# Fitting a nanobody to an acidic patch on a cell-wall ligase

How does a protein grip a surface where carboxylates lie beside aromatic rings? Charged groups need compensation for any water they lose, while rings favor close nonpolar company. This is the problem posed by our site on UDP-N-acetylmuramoyl-L-alanyl-D-glutamate-2,6-diaminopimelate ligase from the Parcubacteria group. Every structure and binding change here is computed, and none is measured.

The target, possibly one domain of the enzyme: MIKIVIVNNFQENRINQLIQRVFSKNFPTEILVTHINNLKNVILGNNNLYVIYNSDDDSINKIIKEIDCQKIDFGFNDEADFKVSDANITNDAINFKLNFKGNSVPIWLKNDSHTNNADEIYNFLSIICAGNLLGLNIIEISESLNG

The starting nanobody: QVQLVESGGGLVQAGGSLRLSCAVSGRTVSSRSMGWFRQAPGKEREFVATIAASGRATLYADSVKGRFTISRDTAKNMVFLQMNSLKIEDTALYYCAVDSRTGDYLSTSVDGYEYWGQGTQVTVSS

Modelled complex:
Amino acid sequence: MIKIVIVNNFQENRINQLIQRVFSKNFPTEILVTHINNLKNVILGNNNLYVIYNSDDDSINKIIKEIDCQKIDFGFNDEADFKVSDANITNDAINFKLNFKGNSVPIWLKNDSHTNNADEIYNFLSIICAGNLLGLNIIEISESLNG
Amino acid sequence: QVQLVESGGGLVQAGGSLRLSCAVSGRTVSSRSMGWFRQAPGKEREFVATIAASGRATLYADSVKGRFTISRDTAKNMVFLQMNSLKIEDTALYYCAVDSRTGDYLSTSVDGYEYWGQGTQVTVSS
């Protein structure tokens, strides 16, 4: 049964790979990734679903506020529920501070993409947010993301 | 139509400083993040720094963090790169660019940027 919907317009395939890596054993059917344009069809009036989205994306921000659902956002912006700061990206590693619920947690993750692409930070945040909602702590999620 | 013009490049001794400017003309892109990239001869264009549309978030390449500062003046449609403690390996043609997406996205790849300037040369000598 779907409990969490991740909205992503650009990196759906990569996010699906990460969902499988982290959640396939213990949460095989709880998480779905979808494009913002399909979100209404996925929810179908079920306002108990959690929707995770990138609030640095104005195109998502404009649509998401019109949808009746439980909302959790991430980004570099000051209003994000899961806020990133002090980020560094190399070919081999991604590290940053994650700020949520008054805590600041350093995160270090392998960079599988071989590019200096900030989209991978957003991809990891989608997974971290989802895992936290499912009761996993940040260390458990980070270890599963690494491998 | 959007045009970007970089300025402020030149010859500087190692350890010195330069400030690059990028003037954006045409339809406003104030709702988009902006970035600086550089390209040394015979190398790929590489990410240097990016700043969110709001100006509240930044991201730097590891090689320049602590030495370079990106900033923007939205009222003047300008983006700046303050470069301190310059090294010979900072020698490159520096480009400013506008993110292809609206909002506070921070992108580090060339593919994330839609509009580009023609570049300004920075040469660091010993």

Numbering runs sequentially along each chain, without an antibody scheme. Each round makes one replacement in the incumbent, the best nanobody so far.

## p.Ala57Pro

How should p.Ala57Pro rank against the incumbent in predicted binding? Far below it. In CDR2, the binder's Ala57 rests against target Phe76, whereas the proline variant has no reliable pose. Proline restricts the backbone and removes its amide hydrogen, which this loop may not tolerate.

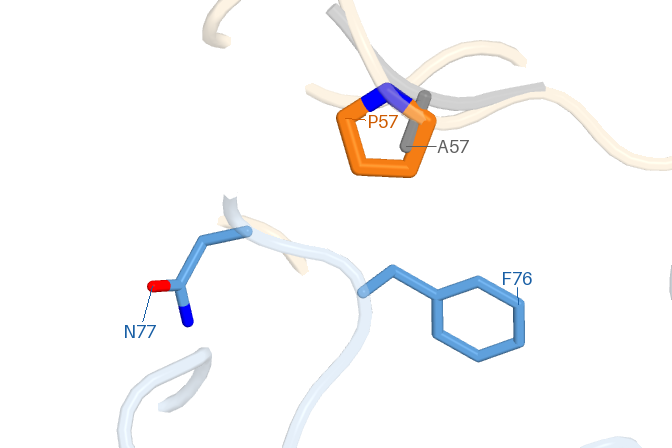
p.Ala57Pro laid onto the earlier pose near target Phe76 and Asn77, with the old side chain gray, the new orange and target residues blue. Each close-up shows one of several predicted models, with close polar atoms joined by dashes; a bond that most other predictions lack is treated as absent in the text.

## p.Tyr105Phe

Is predicted binding enhanced by p.Tyr105Phe? Yes, and this becomes the incumbent. The CDR3 tyrosine hydrogen-bonds to target Asp57 and lies against it and Tyr122. Phenylalanine gives up the bond, keeps the packing and also reaches target Phe10. Perhaps the hydroxyl does not repay the cost of shedding its water.

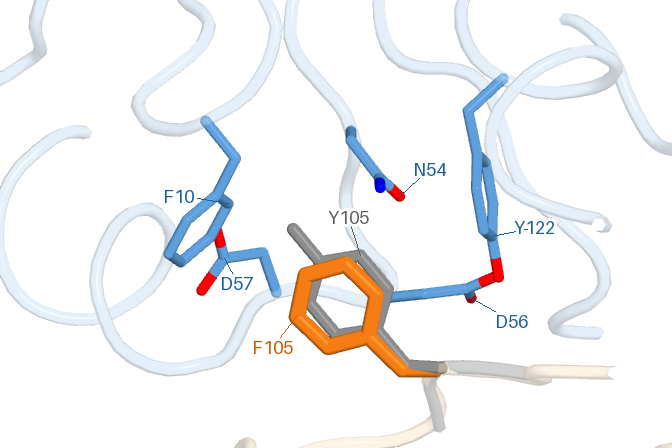
p.Tyr105Phe with target Phe10, Asp57 and Tyr122.

## p.Leu106Ile

Any predicted binding penalty from p.Leu106Ile? None; it brings a large bonus and is carried forward. Both CDR3 residues touch target Phe76 and hydrogen-bond through their backbone to target Tyr122. Elsewhere, binder Phe105 loses target Phe10, and binder Thr108 loses its bond to the backbone of target Asn117. These contacts do not explain the gain, though isoleucine's earlier branching might steady the loop.

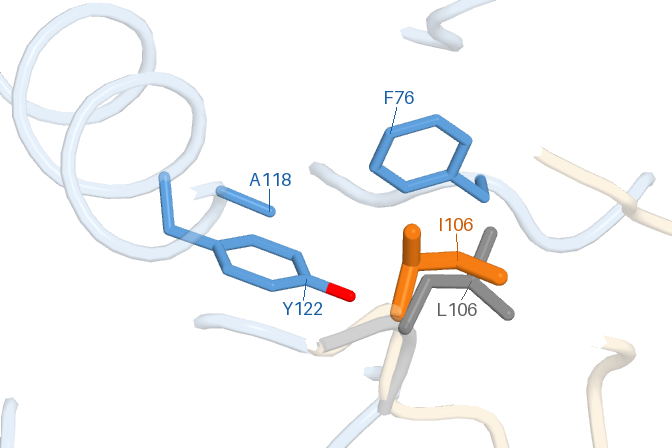
p.Leu106Ile with target Phe76, Ala118 and Tyr122.

## p.Phe105Met

Where should p.Phe105Met rank in predicted binding? Below the incumbent. Like the ring, methionine lies against target Asp56, Asp57 and Tyr122, and it adds a backbone hydrogen bond with Asp56. Binder Asp62 also touches target Thr90, and binder Thr108 regains its bond to target Asn117. Added contacts evidently need not help; a flexible chain may fit less well than a flat ring.

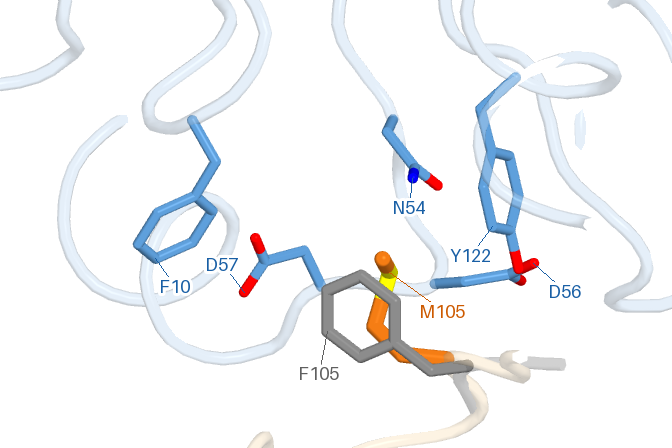
p.Phe105Met with target Asp56, Asp57 and Tyr122.

## p.Arg101Phe

Does p.Arg101Phe enhance predicted binding? No, it greatly diminishes it. Arg101 in CDR3 leans on target Phe10 and forms a salt bridge with target Asp119. The variant cannot be placed with confidence. Phenylalanine could in principle meet the ring, but it offers the carboxylate nothing.

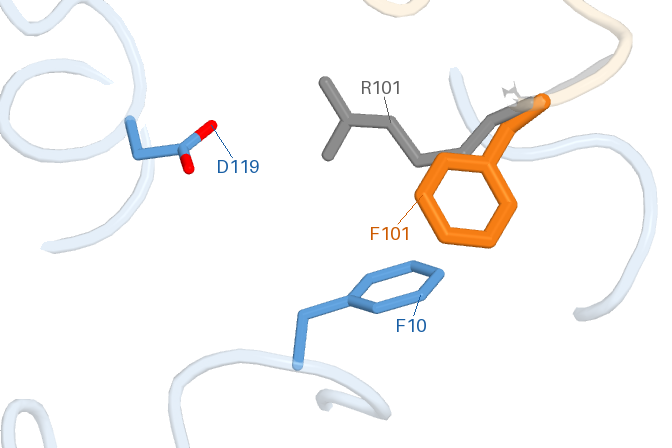
p.Arg101Phe laid onto the earlier pose near target Phe10 and Asp119.

## p.Asp104Phe

Is there a predicted penalty for p.Asp104Phe? Yes, a heavy one. Asp104 in CDR3 nestles against target Asp56, and their backbones hydrogen-bond despite the neighboring negative charges. Phenylalanine removes that like-charge pairing, yet no dependable pose emerges. A bulky nonpolar ring may be out of place here.

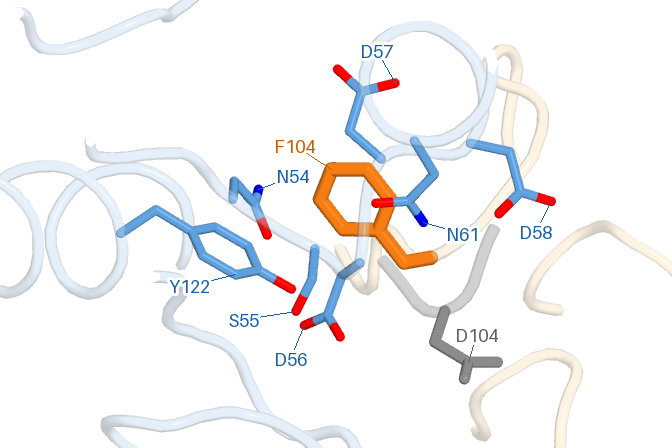
p.Asp104Phe laid onto the earlier pose near target Asp56, Asp57 and Asp58.

## p.Asp104Arg

How should p.Asp104Arg rank in predicted binding? Far below the incumbent. Reversing the binder's charge beside target Asp56 could turn repulsion into attraction, but the placement becomes uncertain. Charge alone appears to be a poor guide at this position.

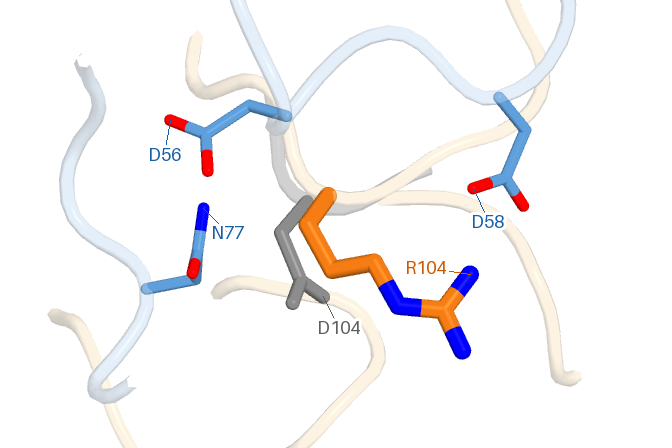
p.Asp104Arg laid onto the earlier pose near target Asp56, Asp58 and Asn77.

## p.Leu59Tyr

Is predicted binding strengthened by p.Leu59Tyr? No, it is much weakened. Leu59 in CDR2 touches target Ala87. Tyrosine keeps that contact and adds a hydrogen bond to the alanine's backbone. The contacts leave the loss unexplained, though the larger, more polar side chain may fit poorly.

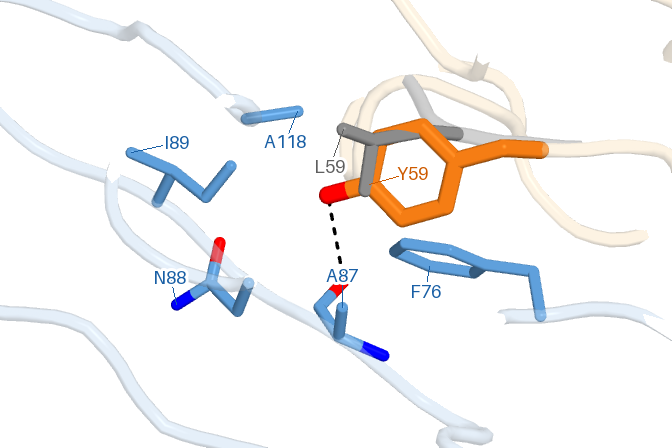
p.Leu59Tyr with target Ala87, Asn88 and Ile89.

## p.Phe105Asp

Any predicted cost to p.Phe105Asp? Yes, a large one. The binder's ring lies against target Asp56, Asp57 and Tyr122, while aspartate yields no trustworthy complex. Losing the ring and bringing a carboxylate toward acidic neighbors probably both hurt.

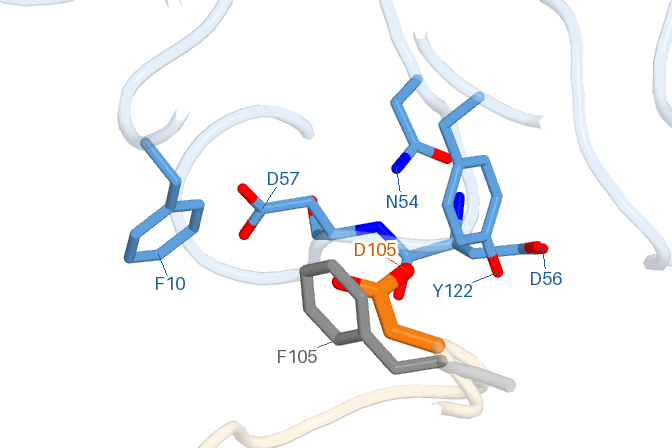
p.Phe105Asp laid onto the earlier pose near target Asp56, Asp57 and Tyr122.

## p.Thr102Tyr

Where does p.Thr102Tyr stand in predicted binding? Far below the incumbent. Either CDR3 residue makes a backbone-to-backbone hydrogen bond with target Asp58, and in the variant binder Phe105 also regains target Phe10. Nothing in these contacts accounts for the drop.

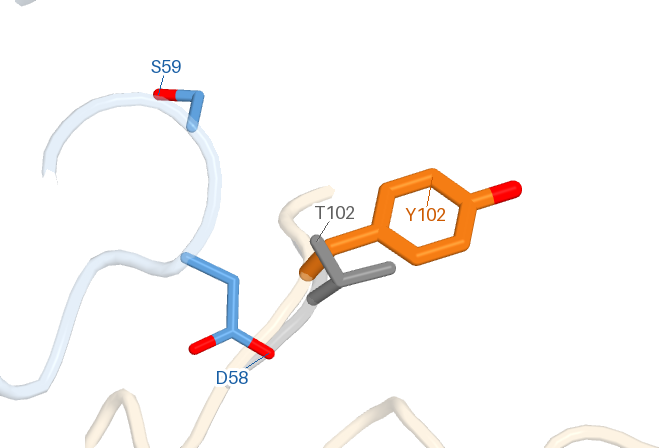
p.Thr102Tyr with target Asp58 and Ser59.

## p.Asp104Thr

Does p.Asp104Thr improve predicted binding? No, it sharply reduces it. Threonine is small, polar and neutral, yet the aspartate's close fit against target Asp56 gives way to an unreliable pose. Excess bulk therefore seems unable to explain every loss here.

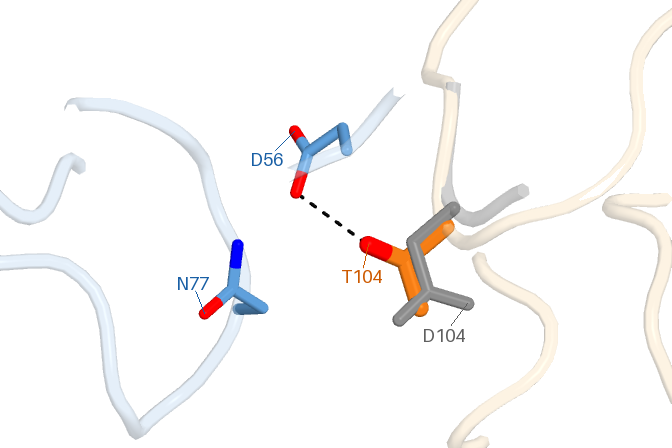
p.Asp104Thr with target Asp56 and Asn77.

## p.Phe105Leu

Is a binding penalty expected from p.Phe105Leu? Yes, a severe one. Leucine retains the ring's contacts with target Asp56, Asp57 and Tyr122 and, like methionine, adds a backbone bond with Asp56. Hydrophobicity seems insufficient, which suggests that the ring's shape matters.

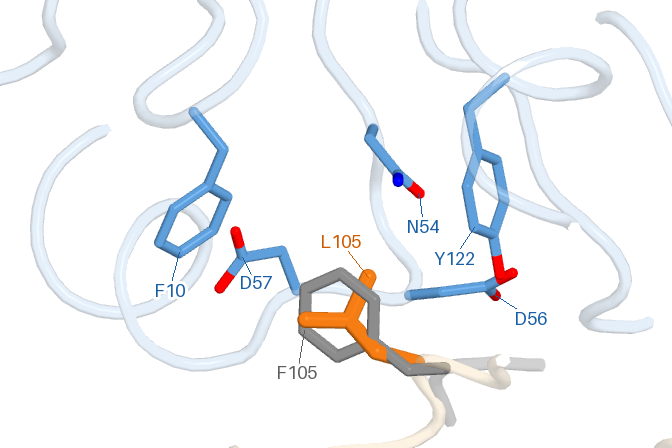
p.Phe105Leu with target Asp56, Asp57 and Tyr122.

## p.Ile106Val

How should p.Ile106Val rank in predicted binding? Below the incumbent. Valine preserves the contact with target Phe76 and the backbone bond to target Tyr122. It branches like isoleucine but is a carbon shorter, while leucine has the size without that branching. The position plausibly wants both.

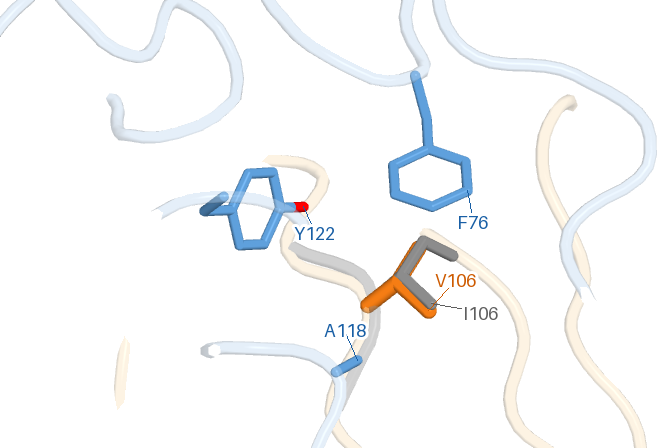
p.Ile106Val with target Phe76, Ala118 and Tyr122.

## p.Leu59Pro

Is predicted binding enhanced by p.Leu59Pro? No, it is greatly diminished. Leucine rests on target Ala87, but the proline variant finds no convincing arrangement. Proline may distort the backbone, and together with tyrosine it suggests a need for leucine's size and shape.

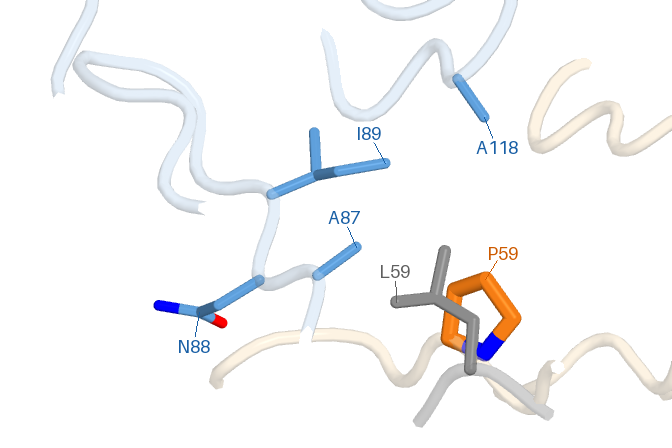
p.Leu59Pro with target Ala87, Asn88 and Ile89.

## p.Asp104Gly

Any predicted penalty from p.Asp104Gly? Yes, a large one. Glycine keeps the backbone bond with target Asp56, while both the packing and the like-charge pairing vanish. Since bulky, positive, neutral polar and absent side chains all fare badly, aspartate may help hold CDR3 in shape.

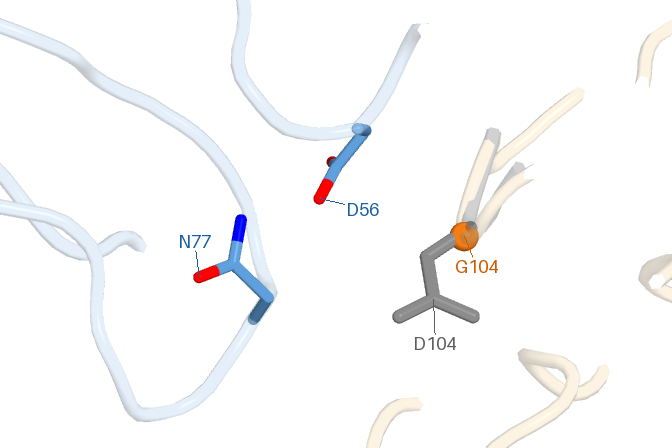
p.Asp104Gly with target Asp56 and Asn77.

## p.Arg101Pro

Where should p.Arg101Pro rank in predicted binding? Far below the incumbent. Proline lacks arginine's reach toward target Phe10 and its charge for target Asp119, and the pose is uncertain. As with phenylalanine, losing the salt bridge is a likely cause, here perhaps compounded by backbone strain.

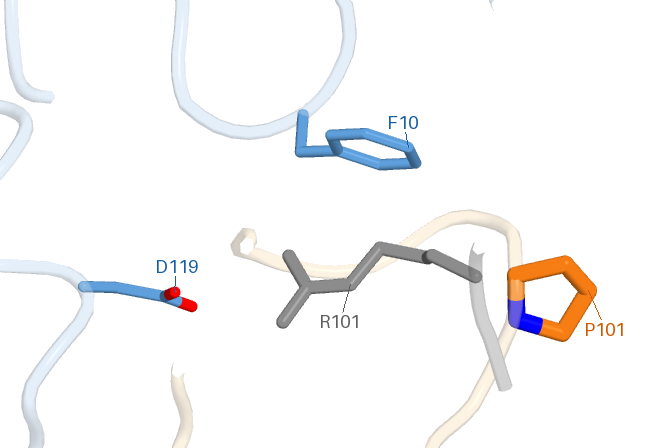
p.Arg101Pro laid onto the earlier pose near target Phe10 and Asp119.

## p.Phe105Gly

Does p.Phe105Gly enhance predicted binding? No, it falls steeply. Glycine has no side chain to lay against target Asp56, Asp57 and Tyr122, and no credible pose results. This again points to the ring as an anchor.

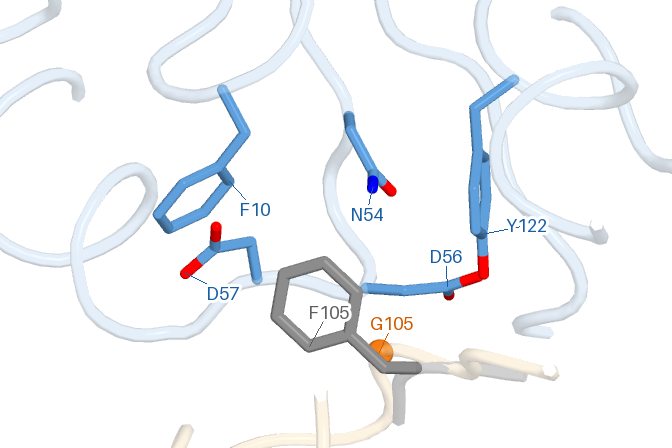
p.Phe105Gly with target Asp56, Asp57 and Tyr122.

## p.Arg56Gln

Any predicted penalty from p.Arg56Gln? None; it is a bonus, and the variant becomes the incumbent. Arg56 in CDR2 forms a salt bridge with target Asp78. Glutamine instead packs against that residue and hydrogen-bonds to its backbone, while binder Thr108 gains a bond to target Asn116. A snug neutral contact may be worth more here than an ion pair.

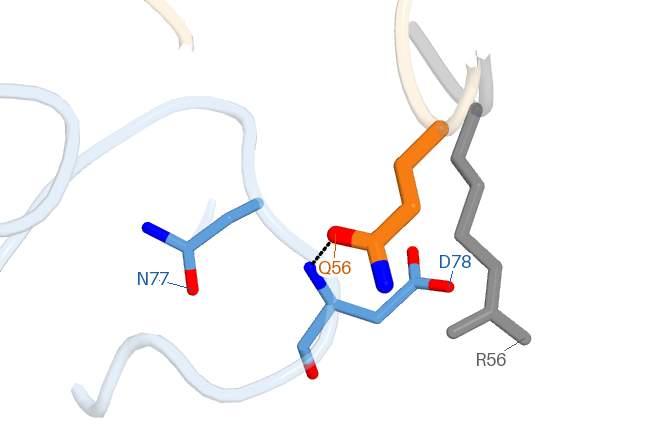
p.Arg56Gln with target Asn77 and Asp78.

## The resulting nanobody

The best design carries p.Tyr105Phe, p.Leu106Ile and p.Arg56Gln. Its predicted binding is far better than that of the starting nanobody, and its interface is modelled with confidence.

Its sequence: QVQLVESGGGLVQAGGSLRLSCAVSGRTVSSRSMGWFRQAPGKEREFVATIAASGQATLYADSVKGRFTISRDTAKNMVFLQMNSLKIEDTALYYCAVDSRTGDFISTSVDGYEYWGQGTQVTVSS

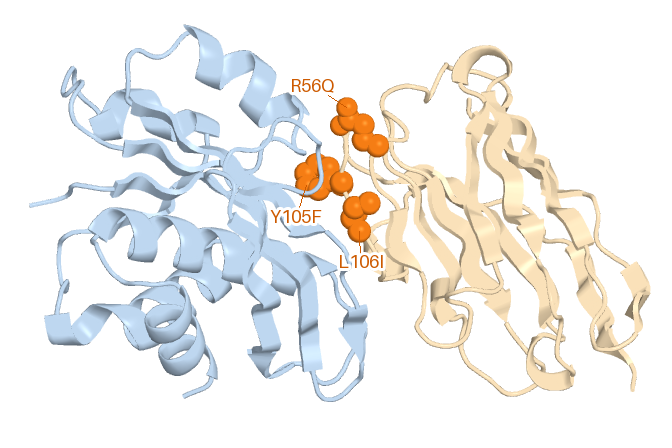
The final complex, with the target pale blue, the binder pale orange and side chains that differ from the start as orange spheres.

## What does this target want?

The predictions favor an interface centered on CDR3. They call for a long cation, Arg101, spanning target Phe10 and Asp119, and a nonpolar ring, Phe105, against target Asp56, Asp57 and Tyr122. They prefer Ile106 to leucine or valine beside target Phe76. They also retain Thr102 and Asp104, whose backbones pair with target Asp58 and Asp56.

In CDR2, they favor neutral Gln56 at target Asp78, small Ala57 at target Phe76 and aliphatic Leu59 at target Ala87. Binder Lys65 bonds to target Ala87 and Asn88, and binder Thr108 to target Asn116 and Ala118, though neither is varied here.

The predictions discourage proline at binder positions 57, 59 and 101, tyrosine at 59 and 102, and non-aromatic residues at 105. They also warn against replacing Asp104 merely because it faces a like charge. On this acidic surface, fit appears to be a better guide than pairing every charge or adding hydrogen bonds.